# Nanobody mutations against Haze protective factor 1

Target, Haze protective factor 1: MGVSTDRVSGTVEIDRSIFGIDESRRPGEPERPFWTDLPVDAGPVQVSHGTVLVRSEAQAHDVEVTLEMGAELSKPMGAEFELLGEWPYHSGSGDLVVCTIDGPEFSFAVPADSRFVLRVFRSGGASAAARFDELMGHQYPITGLEAYHFLFVPRA

Starting nanobody, numbered sequentially along its chain: DVQLVESGGGLVQPGGSLRLSCAASGRDFSLYSMGWFRQAPGKAREFVVAINKKGRTLDAVSLEGRFTISRDNAKNTVYLQINSLRPEDTAVYYCASTSARDSPISDNEGFYAYWGQGTLVTVSS

This is the structural model for those sequences.
Amino acid sequence: MGVSTDRVSGTVEIDRSIFGIDESRRPGEPERPFWTDLPVDAGPVQVSHGTVLVRSEAQAHDVEVTLEMGAELSKPMGAEFELLGEWPYHSGSGDLVVCTIDGPEFSFAVPADSRFVLRVFRSGGASAAARFDELMGHQYPITGLEAYHFLFVPRA
Amino acid sequence: DVQLVESGGGLVQPGGSLRLSCAASGRDFSLYSMGWFRQAPGKAREFVVAINKKGRTLDAVSLEGRFTISRDNAKNTVYLQINSLRPEDTAVYYCASTSARDSPISDNEGFYAYWGQGTLVTVSS
Repeated sequence: MGVSTDRVSGTVEIDRSIFGIDESRRPGEPERPFWTDLPVDAGPVQVSHGTVLVRSEAQAHDVEVTLEMGAELSKPMGAEFELLGEWPYHSGSGDLVVCTIDGPEFSFAVPADSRFVLRVFRSGGASAAARFDELMGHQYPITGLEAYHFLFVPRA
Repeated sequence: DVQLVESGGGLVQPGGSLRLSCAASGRDFSLYSMGWFRQAPGKAREFVVAINKKGRTLDAVSLEGRFTISRDNAKNTVYLQINSLRPEDTAVYYCASTSARDSPISDNEGFYAYWGQGTLVTVSS
């Protein structure tokens, strides 16, 4: 039995411009990648029930990802962060897993069977594609292009 | 036998720095995720930081980046660098490892199958 924090941050190495948040599967449920039922080309963030799809502006790089549960941000966002949007979000299992095309990377716990307004913030989006083009083939890993903050605001 | 042994704890003054080590044995720990947790007297054990086999990390943001994990796979050893120590950092620090090779790193201690005995860090007030 463990104690979870209300905010974690990690780096994920993405490829093919996508990463996401999914939930752990119950035993016997078929495995479905987080991108299976969400339109990759419909914008930077797509959300359905317990699944989030993110399309980065750069093809392959290390992305800083912060997950936080709470009524407000615990620190002010820097001026370089923009709100990408807000969505209803429902977690059945409470075990949220940040995934890339290579599989699960890290997890973050929220209460099971919980509902949120999910707010997603990103820094670096406006310049990320151009900076990626400059660094590709010259630097590995490519870092510092984008950071994402996922805020799960509980609904009453 | 899988063993994790922490060392490097001790008494330090506020604002100081300390480096903890976790010597791992009994299997090739380069294939597994490793983490650091801590437990202050009378409190629940809490997540500090973890690192996967690729070197990617997951951090408790409330600790303000003062805690940095690293690994030296040639020595089968994981480190915790603690900077800007505060009295509230006084705790027993535990090293932990996942059971499965491809497990995601997590802030939930239930993901970790192997634990060390802990090393005490005391920050004088």

All structures and outcomes here are computed, not measured.

## Round 1: Leu58 to Arg

Problem: The binder's Leu58, in CDR2, rests against the target's Val8 and Phe106. With Arg here, which way does predicted binding move?

Solution: Downward, and the starting design remains the running best. The variant has no reliable modelled placement. A long, charged side chain probably suits these two hydrophobic strand residues poorly.

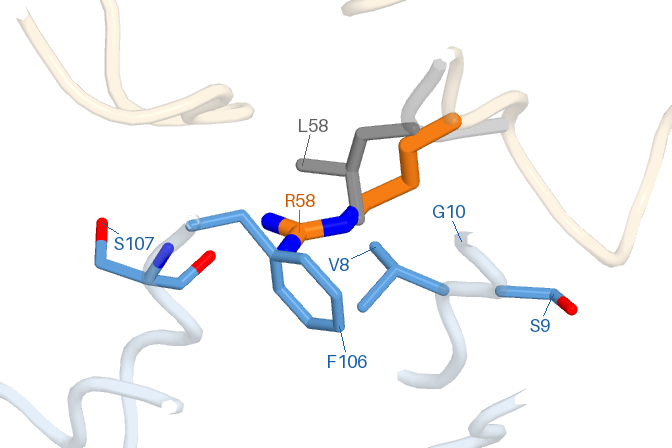
Leu58 to Arg, overlaid on the earlier pose near target Val8 and Phe106, with the old side chain gray, the new one orange and target residues blue. Only one of the repeated predictions is pictured each time, with dashes for its possible hydrogen bonds; the discussion ignores those that don't recur across predictions.

## Round 2: Thr57 to Lys

Problem: Thr57, in the binder's CDR2, only grazes the target's Ser9, Gly10 and Thr11. Is mutating it to Lys deleterious to predicted binding?

Solution: Yes, it is deleterious, and the model cannot place the variant with confidence. Such light contacts do not explain the decline, though losing a β-branched residue might unsettle the backbone between the binder's Arg56 and Leu58.

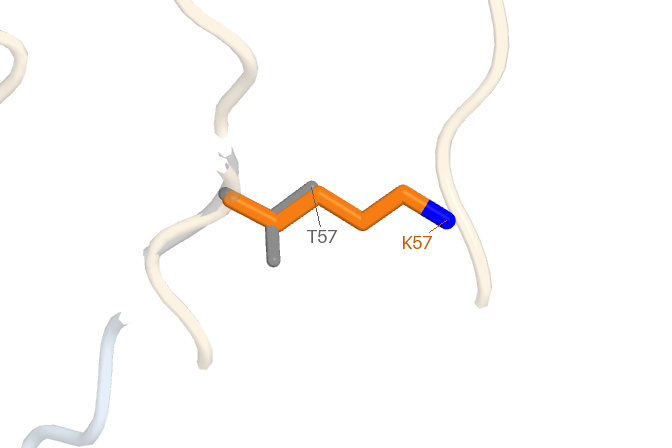
Thr57 to Lys, with no target residue close enough to be drawn.

## Round 3: Leu58 to Tyr

Problem: Does replacing the binder's Leu58 with Tyr, at its contact with target Val8 and Phe106, reduce predicted binding?

Solution: Yes, it reduces it, leaving no trustworthy pose. Tyr offers hydrophobic surface, but its rigid ring and hydroxyl may not fit the space that Leu fills.

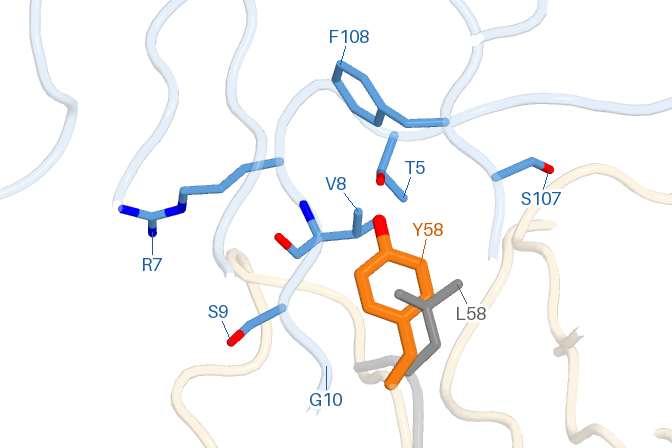
Leu58 to Tyr, overlaid on the earlier pose near target Val8, Ser9 and Phe108.

## Round 4: Asp102 to Asn

Problem: The binder's Asp102, in CDR3, has no lasting contact with the target. If we swap in Asn, does the modelled binder hold on any differently?

Solution: Yes, it is predicted to lose hold, and its position becomes uncertain. The mutation removes a charge while keeping nearly the same shape. The contacts offer no explanation, although an effect on the loop's conformation is possible.

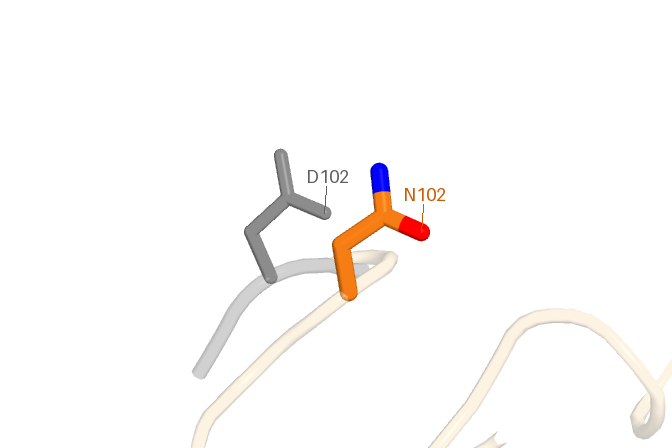
Asp102 to Asn, overlaid on the earlier pose, with no target residue close enough to be drawn.

## Round 5: Leu58 to Thr

Problem: Should we expect a boost in binding from mutating the binder's Leu58, which lies against target Val8 and Phe106, to Thr?

Solution: No, expect a decline. No dependable pose emerges. Thr is shorter and more polar than Leu, so it probably covers this hydrophobic patch less well.

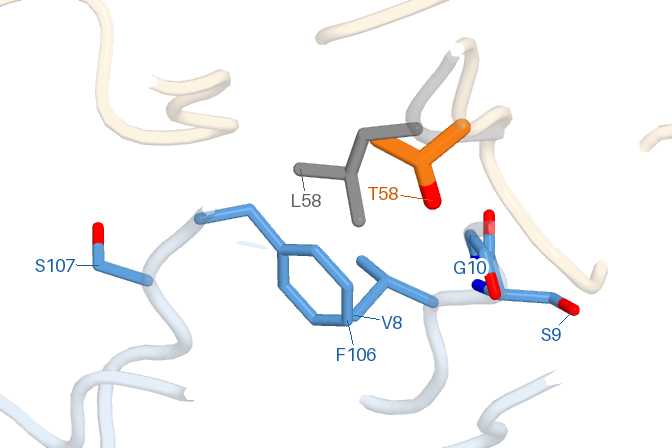
Leu58 to Thr, overlaid on the earlier pose near target Val8 and Phe106.

## Round 6: Asn108 to Tyr

Problem: Asn108, in the binder's CDR3, brushes Gly2 near the start of the target chain. Does mutating it to Tyr compromise predicted binding?

Solution: Yes, it is compromised, and the modelled arrangement is unreliable. The faint original contact says little about why. A large ring may be hard to accommodate in place of a small amide.

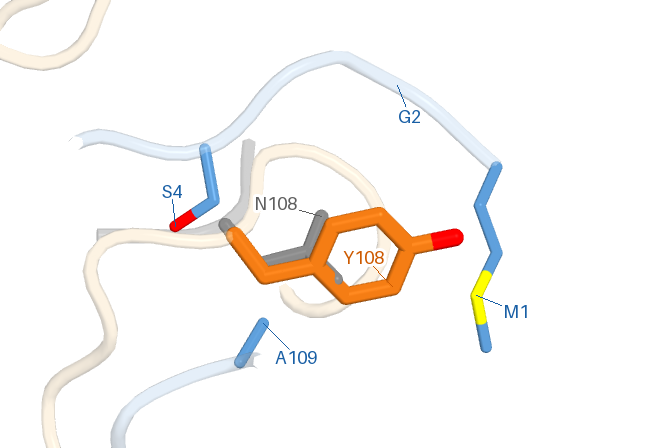
Asn108 to Tyr near target Met1, Gly2, Ser4 and Ala109.

## Round 7: Pro104 to Leu

Problem: The binder's Pro104, in CDR3, sits against the target's own Pro104, Glu105 and Phe106. With Leu in its place, in which direction does predicted binding change?

Solution: Downward, with no convincing placement on the target. Leu keeps the hydrophobic character but lacks the ring that restrains the backbone, which may be what shapes CDR3 to this strand.

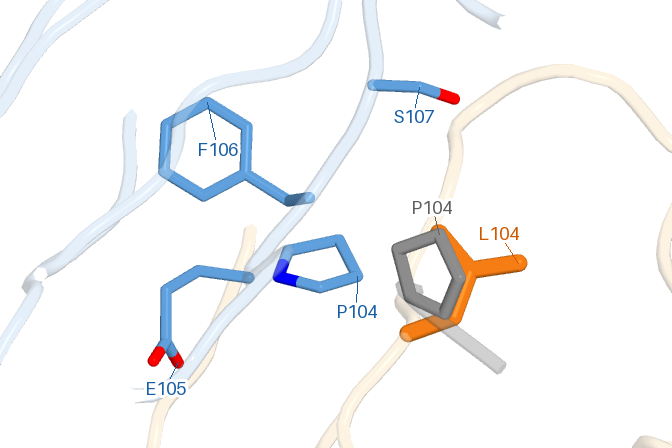
Binder Pro104 to Leu, overlaid on the earlier pose near target Pro104, Glu105 and Phe106.

## Round 8: Ser106 to His

Problem: Ser106, in the binder's CDR3, hydrogen-bonds to the target's Ser107. Is mutating it to His deleterious in the model?

Solution: Yes, predicted binding suffers and the pose is left in doubt. His can also form hydrogen bonds, but its ring is probably too bulky where the loop runs close to the target strand.

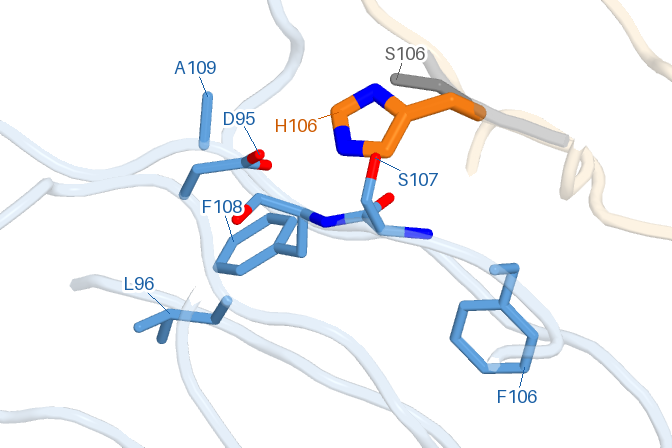
Ser106 to His, overlaid on the earlier pose near target Asp95, Ser107 and Phe108.

## Round 9: Leu58 to Met

Problem: Does mutating the binder's Leu58 to Met, beside target Val8 and Phe106, reduce computed binding?

Solution: Yes, it does, and the model settles on no firm pose. Met is hydrophobic and similar in size, so hydrophobicity alone appears insufficient. Together with Arg, Tyr and Thr, it suggests that the branched shape and reach of Leu matter.

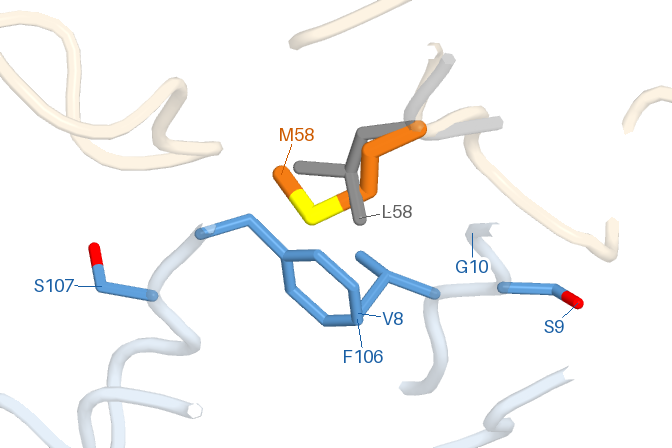
Leu58 to Met near target Val8 and Phe106.

## Round 10: Pro104 to Met

Problem: If we swap the binder's Pro104 for Met, where it meets target Pro104, Glu105 and Phe106, does the predicted hold change?

Solution: Yes, the binder is predicted to lose hold, and it cannot be placed reliably. Like Leu, Met supplies nonpolar surface but frees the backbone, again suggesting a need for the compact, rigid ring.

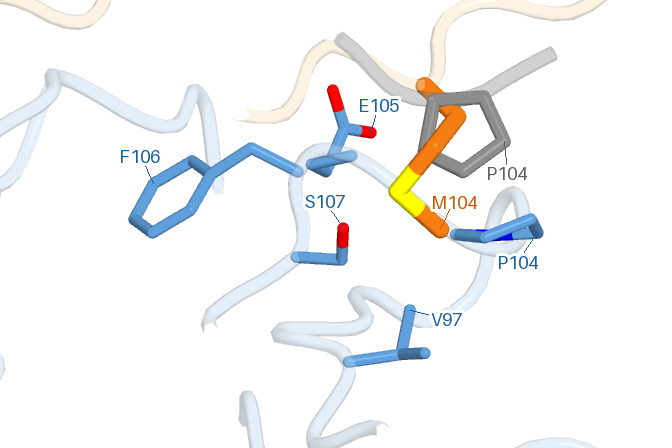
Binder Pro104 to Met, overlaid on the earlier pose near target Val97, Pro104 and Phe106.

## Round 11: Asp107 to Glu

Problem: Asp107, in the binder's CDR3, hydrogen-bonds to both the side chain and backbone of target Thr5 and touches Val8. Should we expect mutating it to Glu to boost binding?

Solution: No, a decline is expected, and no credible pose results. The charge is unchanged, so the likely difficulty is the extra methylene, which pushes the carboxylate away from the position it occupies in Asp.

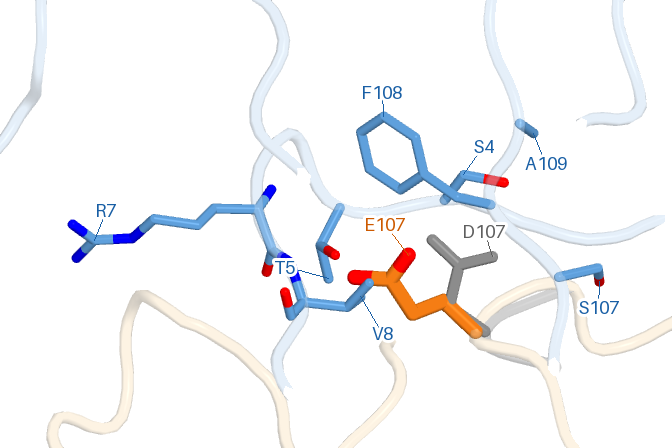
Asp107 to Glu, overlaid on the earlier pose near target Thr5, Val8 and Ala109.

## Round 12: Ile105 to Met

Problem: Ile105, in the binder's CDR3, leans on target Phe106 and forms backbone-to-backbone hydrogen bonds with target Glu105 and Ser107. Does mutating it to Met compromise predicted binding?

Solution: It does not; predicted binding strengthens greatly, and this variant becomes the running best. Met105 keeps the Phe106 contact and the backbone bond to Ser107, though not the one to Glu105. Elsewhere, binder Phe47 gains contact with target Val8, binder Asp107 with target Thr5, and binder Asn108 with target Ala109. The flexible, unbranched side chain may adapt better to the aromatic ring and let the surrounding residues settle closer.

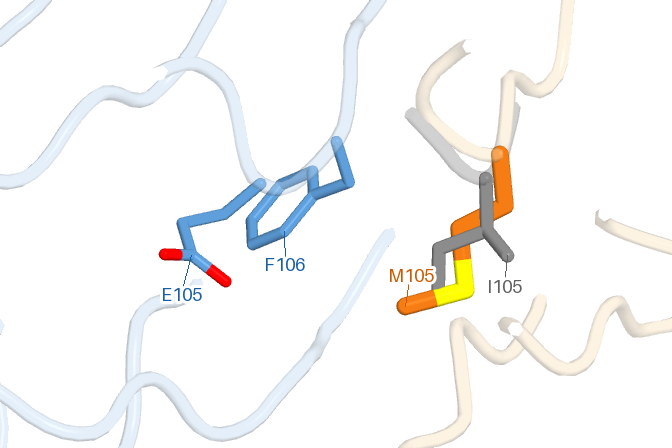
Ile105 to Met beside target Glu105 and Phe106.

## Round 13: Leu58 to Thr

Problem: With Met105 now in place, the binder's Leu58 still contacts target Val8 and Phe106. Which way does mutating it to Thr move predicted binding?

Solution: Steeply downward from the running best, with no secure pose. Met105 also touches target Phe106, but it apparently cannot make up for a shorter, more polar residue at position 58.

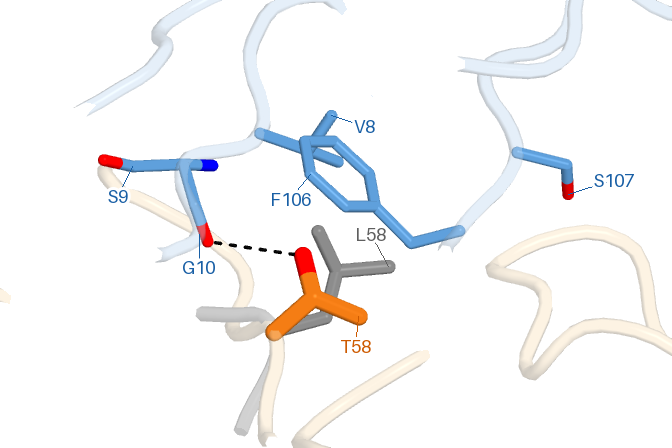
Leu58 to Thr near target Val8, Ser9 and Phe106.

## Round 14: Pro104 to Gln

Problem: In the running best, the binder's Pro104 nestles against target Pro104 and Phe106. Is mutating it to Gln deleterious to predicted binding?

Solution: Yes, severely, and the model loses confidence in the placement. Gln brings a polar amide to a nonpolar contact. Since Leu and Met also fare worse, however, the shared cause is more likely the loss of the proline ring.

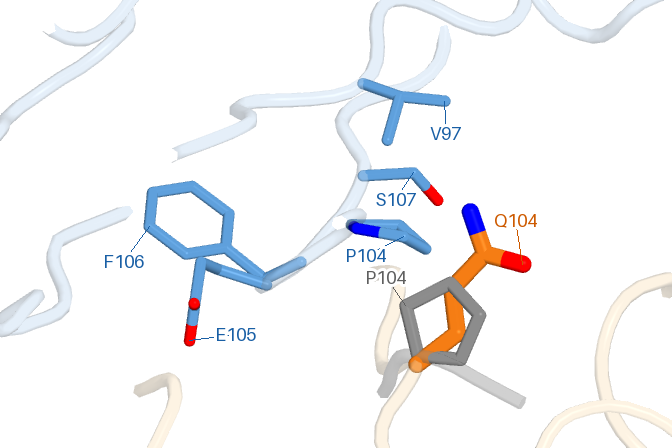
Binder Pro104 to Gln, overlaid on the earlier pose near target Pro104 and Phe106.

## Round 15: Arg56 to Leu

Problem: Arg56, in the binder's CDR2, forms salt bridges with the target's Glu13 and Asp62. Does mutating it to Leu reduce predicted binding?

Solution: Yes, it reduces it. Leu56 touches target Thr11 but cannot pair with the acidic residues, and binder Asp107 loses its nonpolar contact with target Thr5. Binder Arg45 gains a backbone bond with target Val3, while binder Lys54 gains a salt bridge and binder Pro104 a contact with target Glu105. These additions apparently do not repay the lost charge pairing.

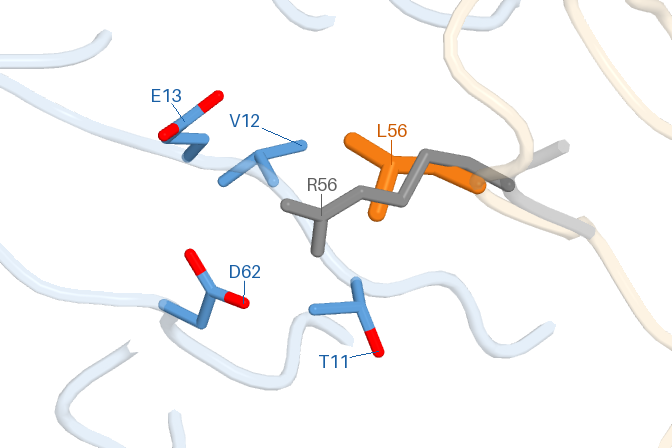
Arg56 to Leu near target Thr11, Glu13 and Asp62.

## Round 16: Asp107 to Met

Problem: The binder's Asp107 now hydrogen-bonds to target Thr5 and the backbone of Ala109, and lies against Thr5, Val8 and Phe108. If we swap in Met, does the modelled hold change?

Solution: Yes, the predicted hold weakens. Met107 keeps only a nonpolar contact with Thr5. Binder Phe47 loses target Val8, binder Asn108 loses target Ala109, and binder Val61 loses its backbone bond to target Arg7. Binder Lys54 gains a salt bridge to target Asp102, and binder Arg56 settles against target Thr11 and Glu13. A longer side chain without the carboxylate seems to shift the whole binder into a poorer fit.

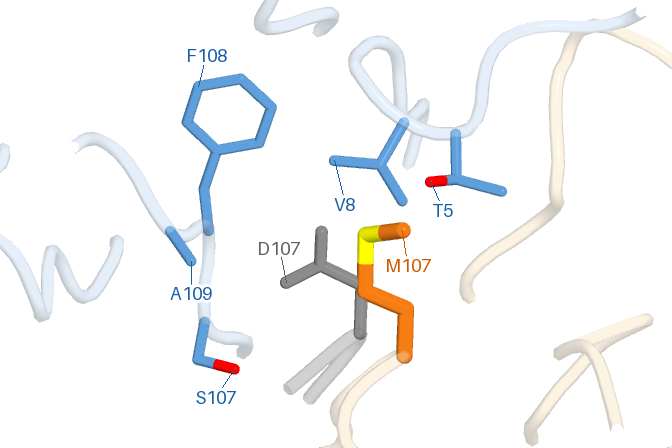
Asp107 to Met near target Thr5, Val8, Phe108 and Ala109.

## Round 17: Asp107 to Tyr

Problem: Should we expect a boost in binding from mutating the binder's Asp107 to Tyr, amid target Thr5, Val8, Phe108 and Ala109?

Solution: No, expect a large decline. Tyr107 retains contact with all of them, including the bond to the Ala109 backbone, but no longer hydrogen-bonds to Thr5. The binder's Phe47, Val61 and Asn108 suffer the same losses as with Met107. Binder Arg56 again settles against target Thr11 and Glu13, and binder Thr57 gains a backbone bond with Thr11. Glu, Met and Tyr are all larger than Asp, which suggests that extra size here disturbs the fit elsewhere.

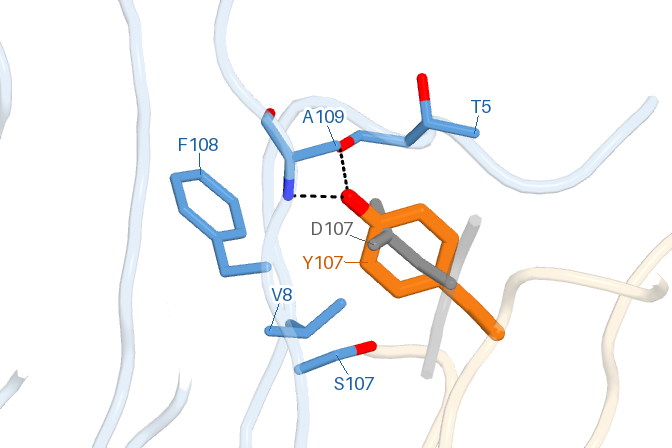
Asp107 to Tyr near target Thr5, Val8, Phe108 and Ala109.

## Round 18: Glu109 to Pro

Problem: In the running best, Glu109 of the binder's CDR3 makes no persistent contact with the target. Does mutating it to Pro compromise predicted binding?

Solution: It does not; predicted binding strengthens, and Pro109 joins Met105 in the running best. The new residue only skims target Val3, too little to explain the gain. Pro may stiffen the loop in a useful shape, or removing a negative charge may help against this acidic target.

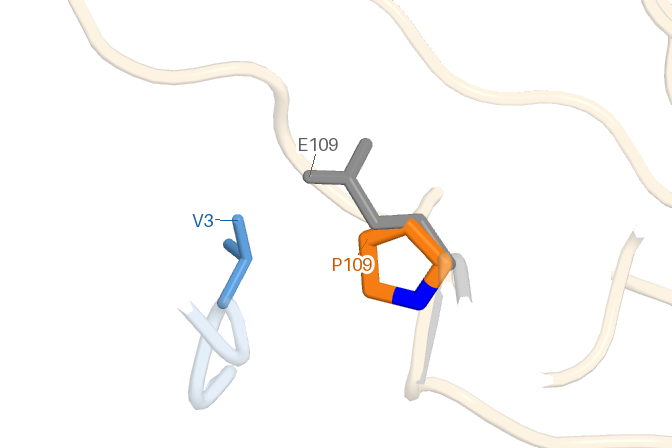
Glu109 to Pro near target Val3.

## What this target wants from a binder

The best design overall carries Ile105 to Met and Glu109 to Pro. It is predicted to bind far better than the starting nanobody, and its interface is modelled with confidence.

Final design: DVQLVESGGGLVQPGGSLRLSCAASGRDFSLYSMGWFRQAPGKAREFVVAINKKGRTLDAVSLEGRFTISRDNAKNTVYLQINSLRPEDTAVYYCASTSARDSPMSDNPGFYAYWGQGTLVTVSS

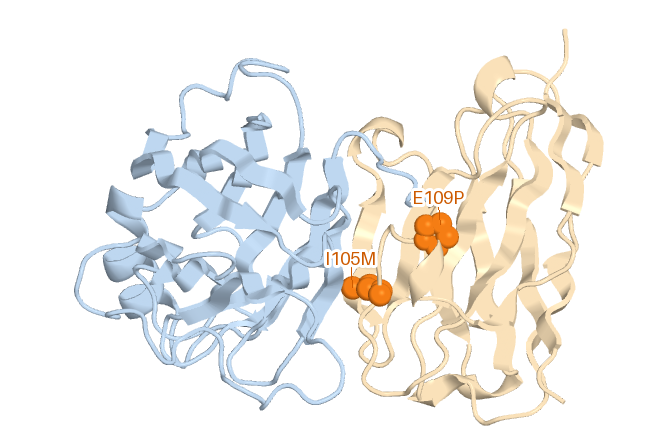
The final complex, with the target pale blue, the binder pale orange and the side chains that differ from the start as orange spheres.

The predictions favor a binder that covers the target's Val8 and Phe106 with closely fitted hydrophobic side chains. The binder's Leu58 spans both, Pro104 and Met105 meet Phe106, and framework Phe47 and Val61 meet Val8. Backbone hydrogen bonds secure this arrangement, joining binder Asp59, Val61 and Met105 to target Ser9, Arg7 and Ser107, respectively.

Around that core, the predictions favor a positive residue, Arg56, facing target Glu13 and Asp62, and small polar residues along CDR3. In the final model, binder Ser106 hydrogen-bonds to target Ser107, binder Asp107 to the backbone of target Ala109, and binder Asn108 to target Asp95, which binder Phe111 also touches. At binder position 109, which hardly reaches the target, Pro is preferred to Glu.

The changes to avoid, on these predictions, are enlarging binder positions 106 to 108, removing the charge of Arg56, and replacing Leu58 or Pro104, even with another hydrophobic residue. Little direct contact is no guarantee that a position is free to vary, as Thr57 to Lys and Asp102 to Asn show.